Interviewer: The target is an inositol-phosphate phosphatase from Rotaria sp. Silwood2, possibly just one domain, and the binder is a nanobody, numbered sequentially along its chain.

Target: MFFFVLIDLGLSQVAGEYGSNREPEVLTAKCHNLRVIIEKVHSVRAIGSAAMNLCMVAEGSCDAYFEYGIHIWDYAAGDLIAREAGAYTCDPSGGPLNLLHRCILCTATKQLAGQISPLLTHVNFPDD

Starting nanobody: EVQLVESGGGLVQAGGSLRLSCVASGIDISLNNIAWYRQPPGNERDWVATIGPHSPSYADSVKGRFTVSRDNAKNTLYLQMNSLEPEDTATYYCWDMLNDIWGQGTLVTVSS

Structure prediction before any mutation:
């Protein structure tokens, strides 16, 4: 018996952002990611701010947040805040977070990251 | 229950190659992220590579020299390590991201 409560993905609230990038490859990946997440989670939100979404996970108002195409100035402080509050942050592909890679997955628990990361189609950007 | 068992470690000379295996049970590696980490003597564990349903990713220090792959029929991950350097000496671990489960590790020693 584990002492930790497993998070049911079907009960999770997830923040996803679309941004302004309209390049076909990026847009296709973002639409795919929205679809696969909508099919599995309780609800999806779009607040429009990386910092605010990270704060929402940090305070427990949201279970997860992911975004591709942000810049380091959009999420560096939020990453620290979330991690200090006990949330988990990483690259959406499952490796350690690198703020220069312009993408993030932030989750209330490490297990939730393990559930979400494999669902996502990943997009690469030039480093900041 | 999830279990990861690493094997294939050993002593190898600098410039040599070695292939590590990670046999998984209780989890389908084709649907989940599994990572390789390593712990050099007296140091913390460092990320090496991750493979999931999509393209694998690598730490900068091993890009071009290490390749991660999988055999879904055997539910086994592999780490092909080429052009080994003494700095690659470490205990190598598999990590199951979903369940936060580690294997027991396999020791790789690279001698000059």
């Amino acid at each position: 018996m584990f002492f930790f409560v497993l998070i049911d993905l079907g009960l999770s609230q997830v923040a996803g952002e679309y941004g302004s990038n309209r390049e076909p490859e990026v847009l296709t990946a973002k639409c795919h990611n929205l679809r696969v997440i909508i099919e599995k989670v309780h609800s999806v939100r779009a607040i429009g701010s990386a910092a605010m979404n990270l704060c929402m996970v940090a305070e427990g108002s949201c279970d997860a947040y992911f975004e591709y195409g942000i810049h380091i100035w959009d999420y560096a402080a939020g990453d620290l805040i979330a991690r200090e509050a006990g949330a988990y942050t990483c690259d959406p592909s499952g490796g350690p977070l690198n703020l220069l890679h312009r993408c993030i997955l932030c989750t209330a628990t490490k297990q939730l990251a393990g559930q979400i990361s494999p669902l996502l189609t990943h997009v690469n950007f030039p480093d900041d | 229950e999830v279990q990861l068992v690493e094997s294939g470690g050993g002593l190898v000379q600098a410039g040599g190659s070695l292939r590590l295996s990670c046999v998984a049970s209780g989890i389908d590696i084709s649907l989940n992220n599994i990572a390789w980490y390593r712990q050099p003597p007296g140091n913390e564990r460092d990320w090496v590579a991750t493979i999931g349903p999509h393209s694998p990713s690598y730490a900068d220090s091993v890009k071009g020299r290490f390749t991660v792959s999988r055999d879904n029929a055997k539910n086994t991950l592999y780490l092909q390590m080429n052009s080994l350097e003494p700095e690659d000496t470490a205990t190598y671990y598999c990590w199951d991201m979903l369940n936060d489960i580690w294997g027991q590790g396999t020791l790789v020693t690279v001698s000059s």

Where is the site?

Designer: It spans a helical stretch of the target from Lys110 to Pro118, strand residues Tyr88 and Cys90, the loop from Ser93 to Pro96, and His122. Structures and outcomes alike are computed, not measured in an assay. Each round makes substitutions in the nanobody and compares the result with the parent, the best design so far.

Interviewer: The first round is Trp95→Phe in CDR3, where the tryptophan rests against the target's Lys110. Is the variant predicted to bind worse?

Designer: Yes, worse, and the model cannot place it reliably. The smaller ring, with no polar group, may be a poorer partner for lysine.

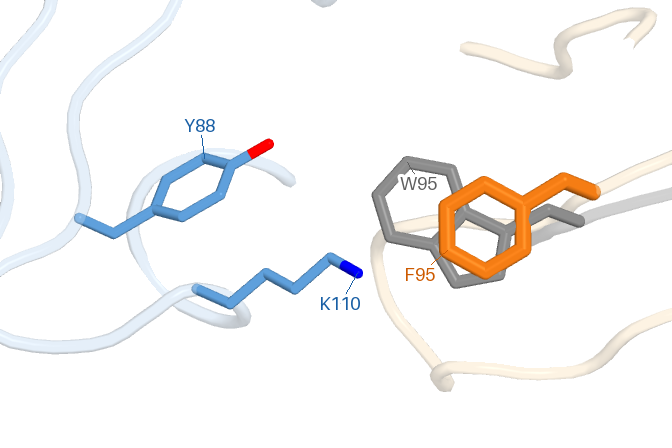
Trp95→Phe near the target's Tyr88 and Lys110, with the old side chain gray, the new one orange and target residues blue. Each close-up shows one of several predicted models, with close polar atoms joined by dashes; the text follows the consensus of the predictions, so the two can differ.

Interviewer: Asp100, also in CDR3, packs against the target's Lys110 and forms a salt bridge with it. Is Asp100→Gly worth it?

Designer: Probably not; binding is predicted to fall. Glycine keeps no steady contact. The binder's Met97 picks up the target's Ser117, but that apparently cannot replace the charge pair.

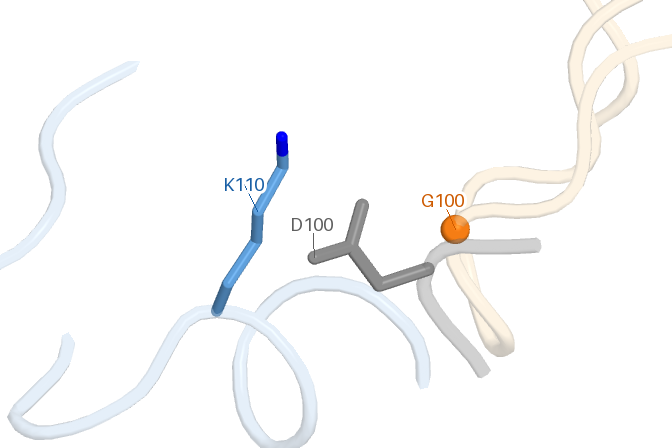
Asp100→Gly beside the target's Lys110.

Interviewer: In CDR1, Asn33 hydrogen-bonds to the target's Ser117 and Ser93 backbone, and lies against Pro118. Is Asn33→Leu expected to bind more strongly?

Designer: No, more weakly, with an uncertain pose. Leucine is similar in size, but its side chain cannot hydrogen-bond, which is the likely cost.

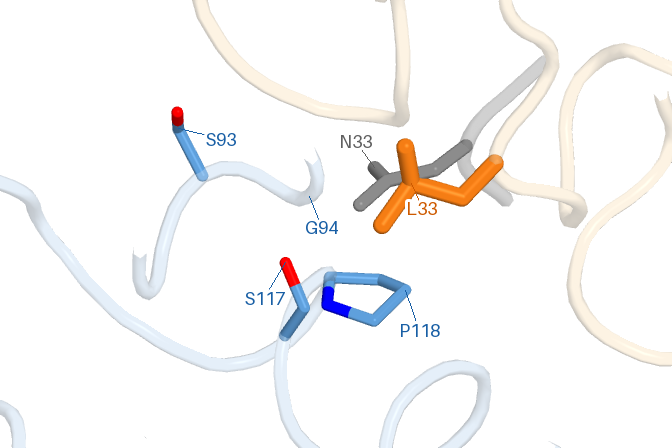
Asn33→Leu among the target's Ser93, Ser117 and Pro118.

Interviewer: Its neighbour Asn32 only grazes the target's Pro118. Is Asn32→Met worse in the predictions?

Designer: Yes, worse, and no dependable pose emerges. So faint a contact doesn't explain the loss; perhaps asparagine helps shape CDR1.

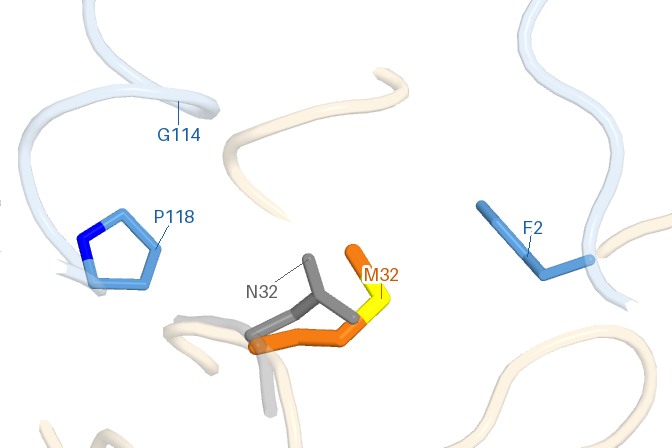
Asn32→Met near the target's Phe2, Gly114 and Pro118.

Interviewer: What about Asn32→Asp/Pro53→Ile? Pro53, in CDR2, packs against the same target Pro118 that Asn32 brushes. Worth making?

Designer: Probably not; predicted binding falls sharply, and the placement is unclear. The new charge or the loss of proline's rigidity could be responsible, but the pair doesn't separate them.

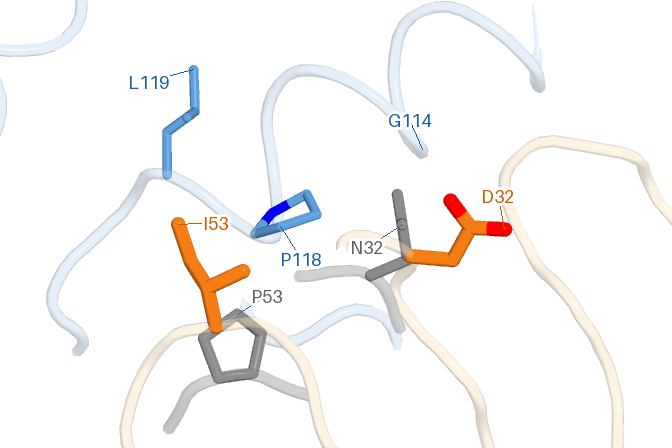
Asn32→Asp/Pro53→Ile near the target's Gly114, Pro118 and Leu119.

Interviewer: Next is Asn33→Asp/Thr50→Arg. Asn33 links the two target serines, while Thr50 in CDR2 skims the target's Ser93, Gly94 and Gly95. A stronger binder in the model?

Designer: No, far weaker, without a trustworthy pose. Aspartate lacks the amide's hydrogen-bond donor, and arginine may crowd the target loop. Either could hurt.

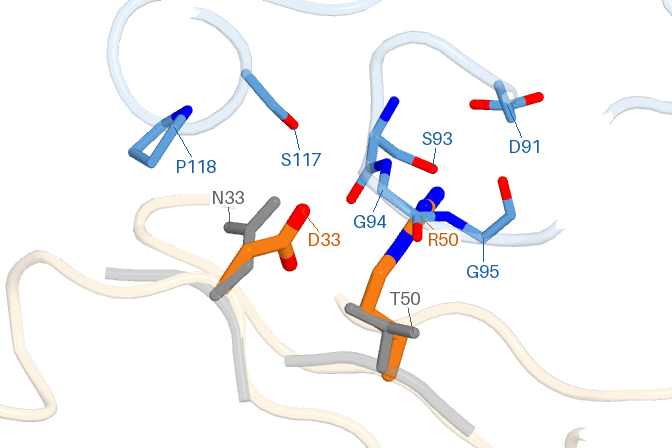
Asn33→Asp/Thr50→Arg laid onto the parent's pose, near the target's Ser93, Gly94, Gly95 and Ser117.

Interviewer: Take Pro53→Trp alone, replacing the ring that sits on the target's Pro118. Is predicted binding worse?

Designer: Yes, much worse, and the complex is left uncertain. A compact proline probably suits that spot, whereas tryptophan adds considerable bulk and frees the CDR2 backbone.

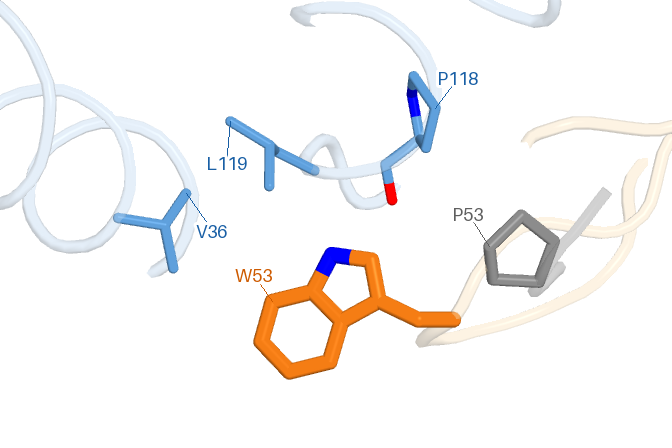
Pro53→Trp near the target's Val36, Pro118 and Leu119.

Interviewer: Is Asn33→Ser worthwhile, at the position that bonds to the target's Ser93 and Ser117?

Designer: Probably not; a large drop is predicted, with no clear pose. Serine is polar but may be too short to reach both partners. Together with leucine, this suggests the position needs the amide's reach as well as its hydrogen bonding.

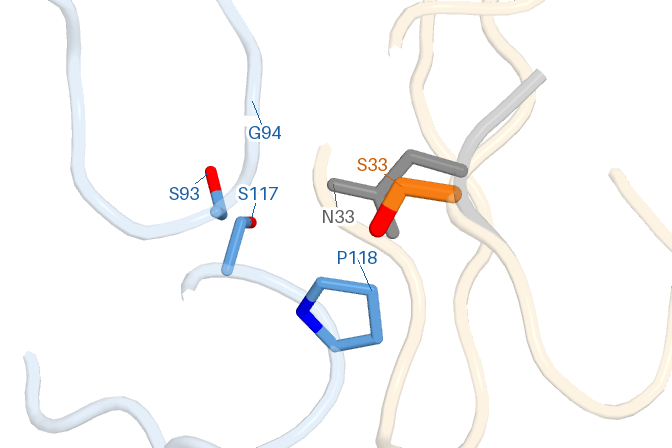
Asn33→Ser among the target's Ser93, Ser117 and Pro118.

Interviewer: Now Trp95→Tyr/Leu98→Ser in CDR3. Trp95 meets the target's Lys110, and Leu98 lies against its Gly114 and Gln115. Is this predicted to be stronger?

Designer: No, it should bind about as well, so the parent stays. Tyrosine packs against the target's Lys110 and hydrogen-bonds to it, while serine keeps only Gly114. The binder's Met97 gains packing with that lysine, and Asp100 loses it. The hydroxyl may supply something phenylalanine lacks, though the two substitutions could also offset each other.

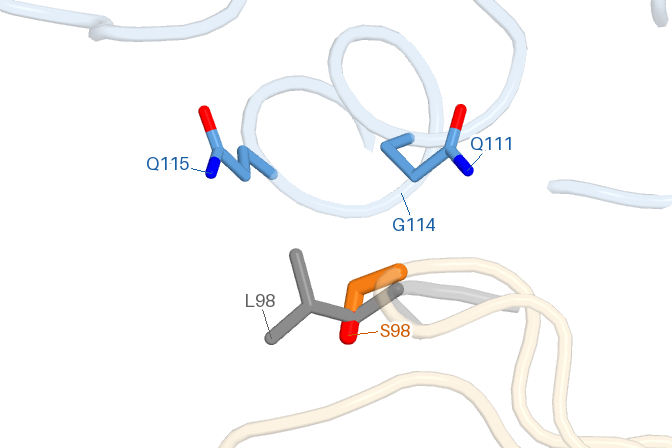
Leu98→Ser, one of the pair, beside the target's Gln111, Gly114 and Gln115.

Interviewer: In Leu31→Ile/Thr50→Tyr, both original residues make only glancing contact, Leu31 in CDR1 with the target's Pro118 and Thr50 with its Ser93 to Gly95 loop. Worse in the model?

Designer: Yes, far worse, with no settled pose. Both variants with a large residue at binder position 50 fare badly, which hints at limited room, but neither changes it alone.

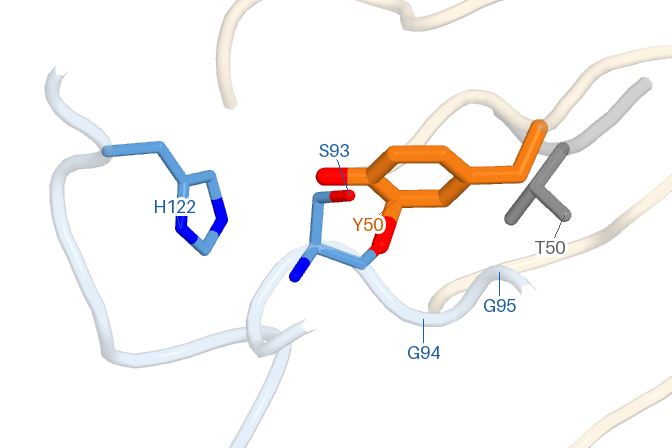
Thr50→Tyr, one of the pair, near the target's Ser93, Gly94, Gly95 and His122.

Interviewer: Consider His54→Asp/Pro56→Ile in CDR2. His54 packs against the target's Leu120 and hydrogen-bonds to its backbone, while Pro56 has no consistent contact. Worth it?

Designer: Probably, yes. A gain in binding is predicted, and this becomes the parent. Neither new residue touches the target steadily, so the contacts don't explain it. CDR2 may settle into a more suitable shape, but neither substitution can take the credit alone.

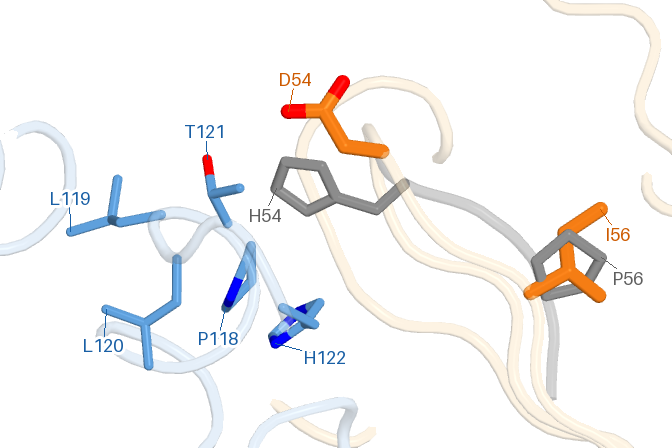
His54→Asp/Pro56→Ile near the target's Pro118 to His122 stretch.

Interviewer: On that parent, Leu31→Pro changes a residue at the fringe of the target's Pro118. Is stronger binding expected?

Designer: No, weaker. Proline makes the same marginal contact, and the binder's Met97 gains the target's Tyr88, so the contacts offer no explanation. Proline may constrain CDR1 unfavorably.

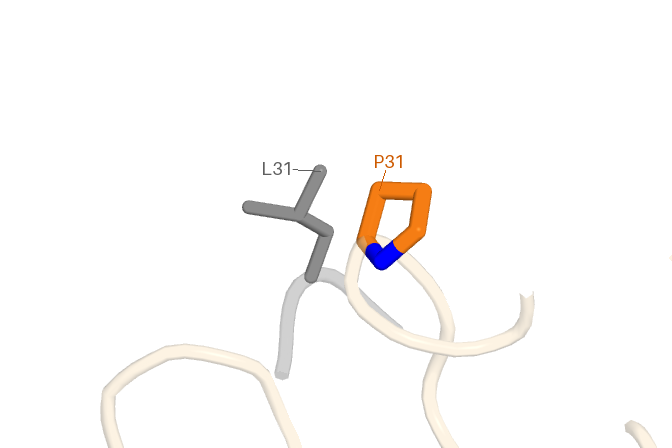
Leu31→Pro, with no target residue close enough to be drawn.

Interviewer: Leu98 still rests on the target's Gly114 and Gln115. Does Leu98→Phe make predicted binding worse?

Designer: Yes, by a wide margin, and the model finds no convincing placement. Glycine leaves the helix backbone exposed for a close approach, and a large rigid ring may hold CDR3 away.

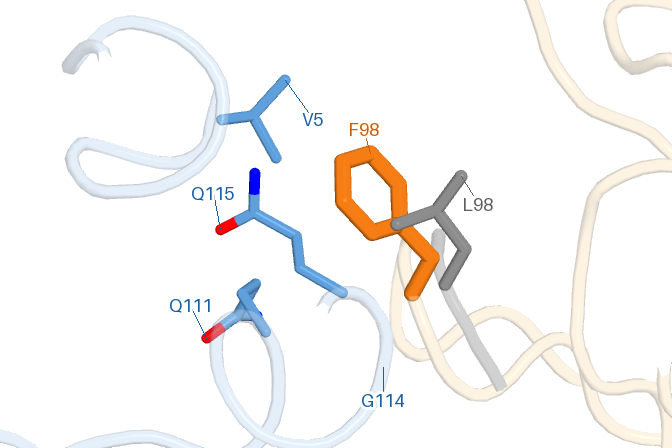
Leu98→Phe near the target's Gln111, Gly114 and Gln115.

Interviewer: Is Pro53→Ala/Leu98→Tyr worth making? Pro53 contacts the target's Pro118, and Leu98 its Gly114 and Gln115.

Designer: Probably not; predicted binding drops steeply, and the pose is doubtful. Tyrosine may repeat phenylalanine's problem, while alanine gives up proline's ring. Their shares can't be separated.

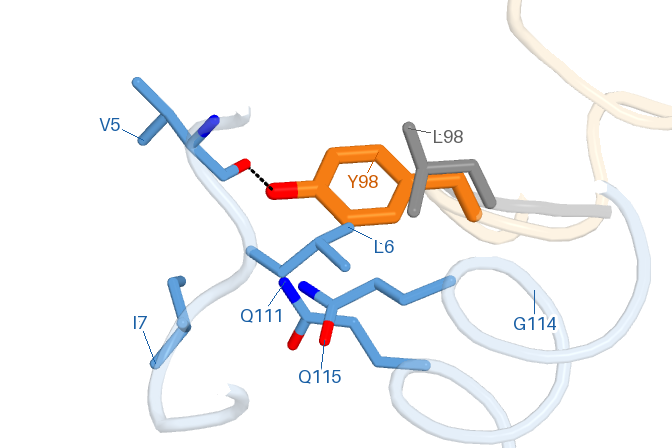
Leu98→Tyr, one of the pair, near the target's Gln111, Gly114 and Gln115.

Interviewer: Then Leu98→Ile/Asp100→Arg, changing the leucine on the target helix and the aspartate paired with the target's Lys110. Stronger, by the predictions?

Designer: No, much weaker, with no reliable pose. Arginine puts a positive charge near lysine, so repulsion is plausible, although isoleucine's branching could also fit poorly.

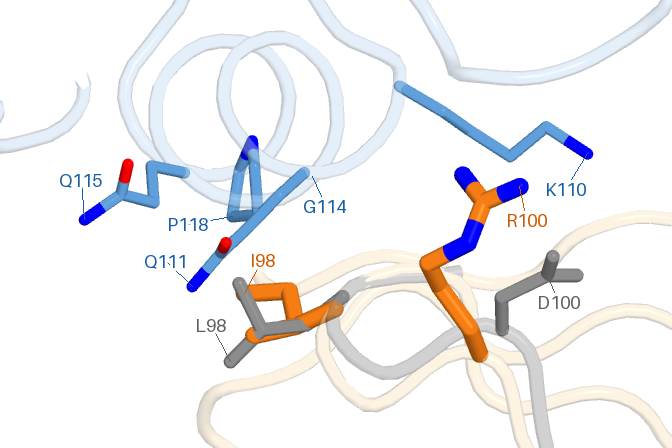
Leu98→Ile/Asp100→Arg laid onto the parent's pose, near the target's Lys110, Gln111, Gly114 and Gln115.

Interviewer: Met97 in CDR3 nestles against the target's Gly94, Ala113 and Gly114, with Leu98 next door on Gly114 and Gln115. Is Met97→Asp/Leu98→Tyr expected to be worse?

Designer: Yes, far worse, and its placement is unresolved. Aspartate would bring a charge to a patch with no obvious partner for it, but an aromatic ring at binder position 98 could account for the loss by itself.

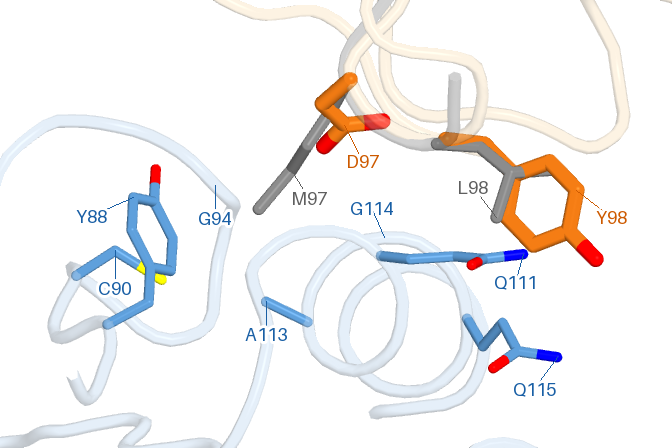
Met97→Asp/Leu98→Tyr laid onto the parent's pose, near the target's Tyr88, Gly94, Ala113, Gly114 and Gln115.

Interviewer: And Leu98→Ala, at that same contact with the target's Gly114 and Gln115? Worth it?

Designer: Probably, yes. Binding is predicted to improve, making this the new parent. Alanine keeps only Gly114, while the binder's Met97 gains the target's Tyr88 and Asp100 gains its Gln111. A small side chain plausibly lets CDR3 sit closer. That fits the losses with aromatic rings, and serine being tolerated in its pair.

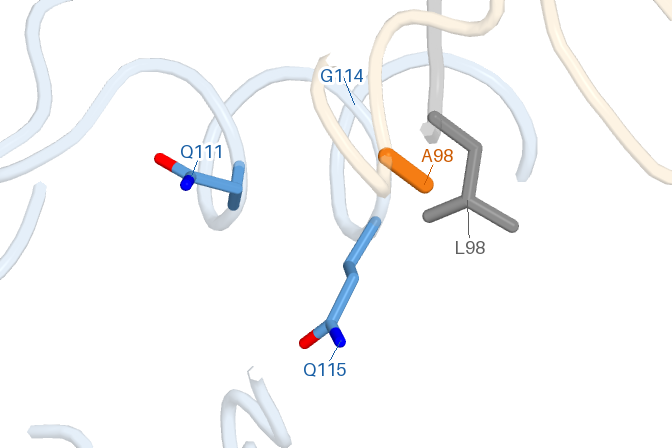
Leu98→Ala beside the target's Gln111, Gly114 and Gln115.

Interviewer: Leu31 remains just within reach of the target's Pro118. Is Leu31→Asp a stronger binder in the model?

Designer: No, about the same, so it isn't carried forward. Aspartate also hardly touches Pro118. The side chain probably matters little here, which fits the idea that proline acts through the backbone.

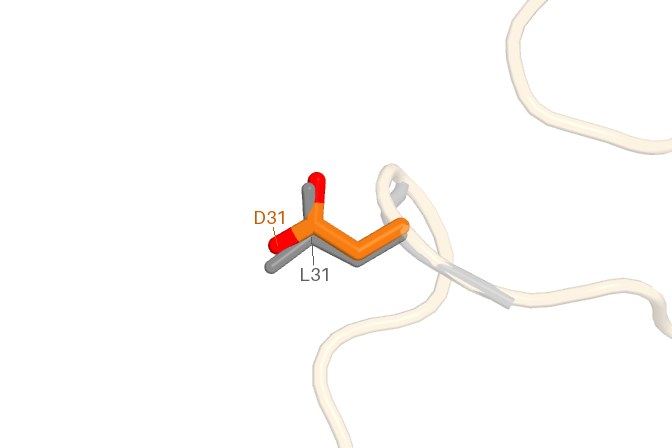
Leu31→Asp, with no target residue near enough to appear.

Interviewer: Ala98 now sits on the target's Gly114. Is Ala98→Pro predicted to be worse?

Designer: Yes, far worse, with no credible pose. Proline is compact, but it restricts the backbone and removes its amide hydrogen, which may distort CDR3. Small size alone seems insufficient.

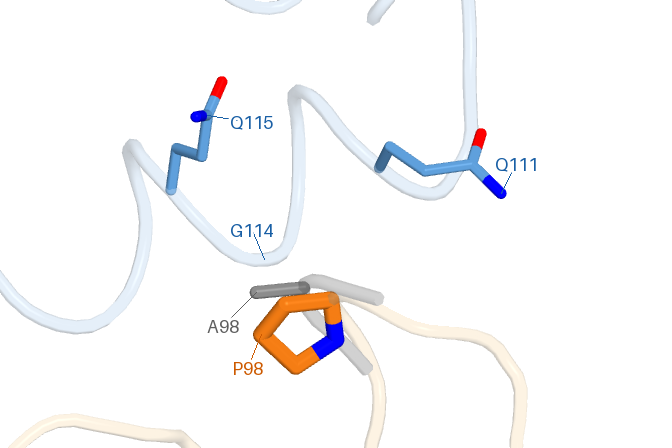
Ala98→Pro beside the target's Gln111, Gly114 and Gln115.

Interviewer: That is the last round. Which design comes out best?

Designer: The one carrying His54→Asp/Pro56→Ile/Leu98→Ala. It is predicted to bind far better than the start, with moderate confidence in the modelled interface.

Final nanobody: EVQLVESGGGLVQAGGSLRLSCVASGIDISLNNIAWYRQPPGNERDWVATIGPDSISYADSVKGRFTVSRDNAKNTLYLQMNSLEPEDTATYYCWDMANDIWGQGTLVTVSS

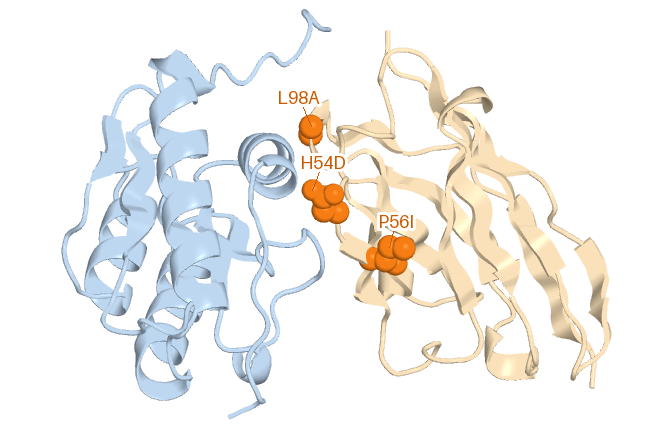
The final complex, with the target pale blue, the binder pale orange and the side chains that differ from the start as orange spheres.

Interviewer: So what does this target want from a binder?

Designer: The predictions favor a close fit against its helix and neighbouring loop. Around the target's Lys110, they favor the binder's negatively charged Asp100 and an aromatic residue with a polar group at 95: tryptophan, or possibly tyrosine. The binder's Asn33 supplies an amide linking the target's Ser93 and Ser117, and its Pro53 sits compactly on the target's Pro118. Over the target's Gly114, alanine is preferred at binder position 98.

The binder's Met97 spreads a flexible, nonpolar chain across the target's Tyr88, Gly94, Ala113 and Gly114. Its framework Trp47 covers the target's Gly95 and Pro96, and its Thr50 meets Gly94. None of those three is changed alone, so their requirements are less certain. The binder's Asp54 and Ile56 are favored as a pair, without steady contacts.

In the binder, the predictions argue against aromatic bulk at 53 or 98, proline at 31 or 98, phenylalanine at 95, methionine at 32, and giving up Asn33 or the charge of Asp100. Large residues at 50 are suspect too, though that evidence comes only from pairs.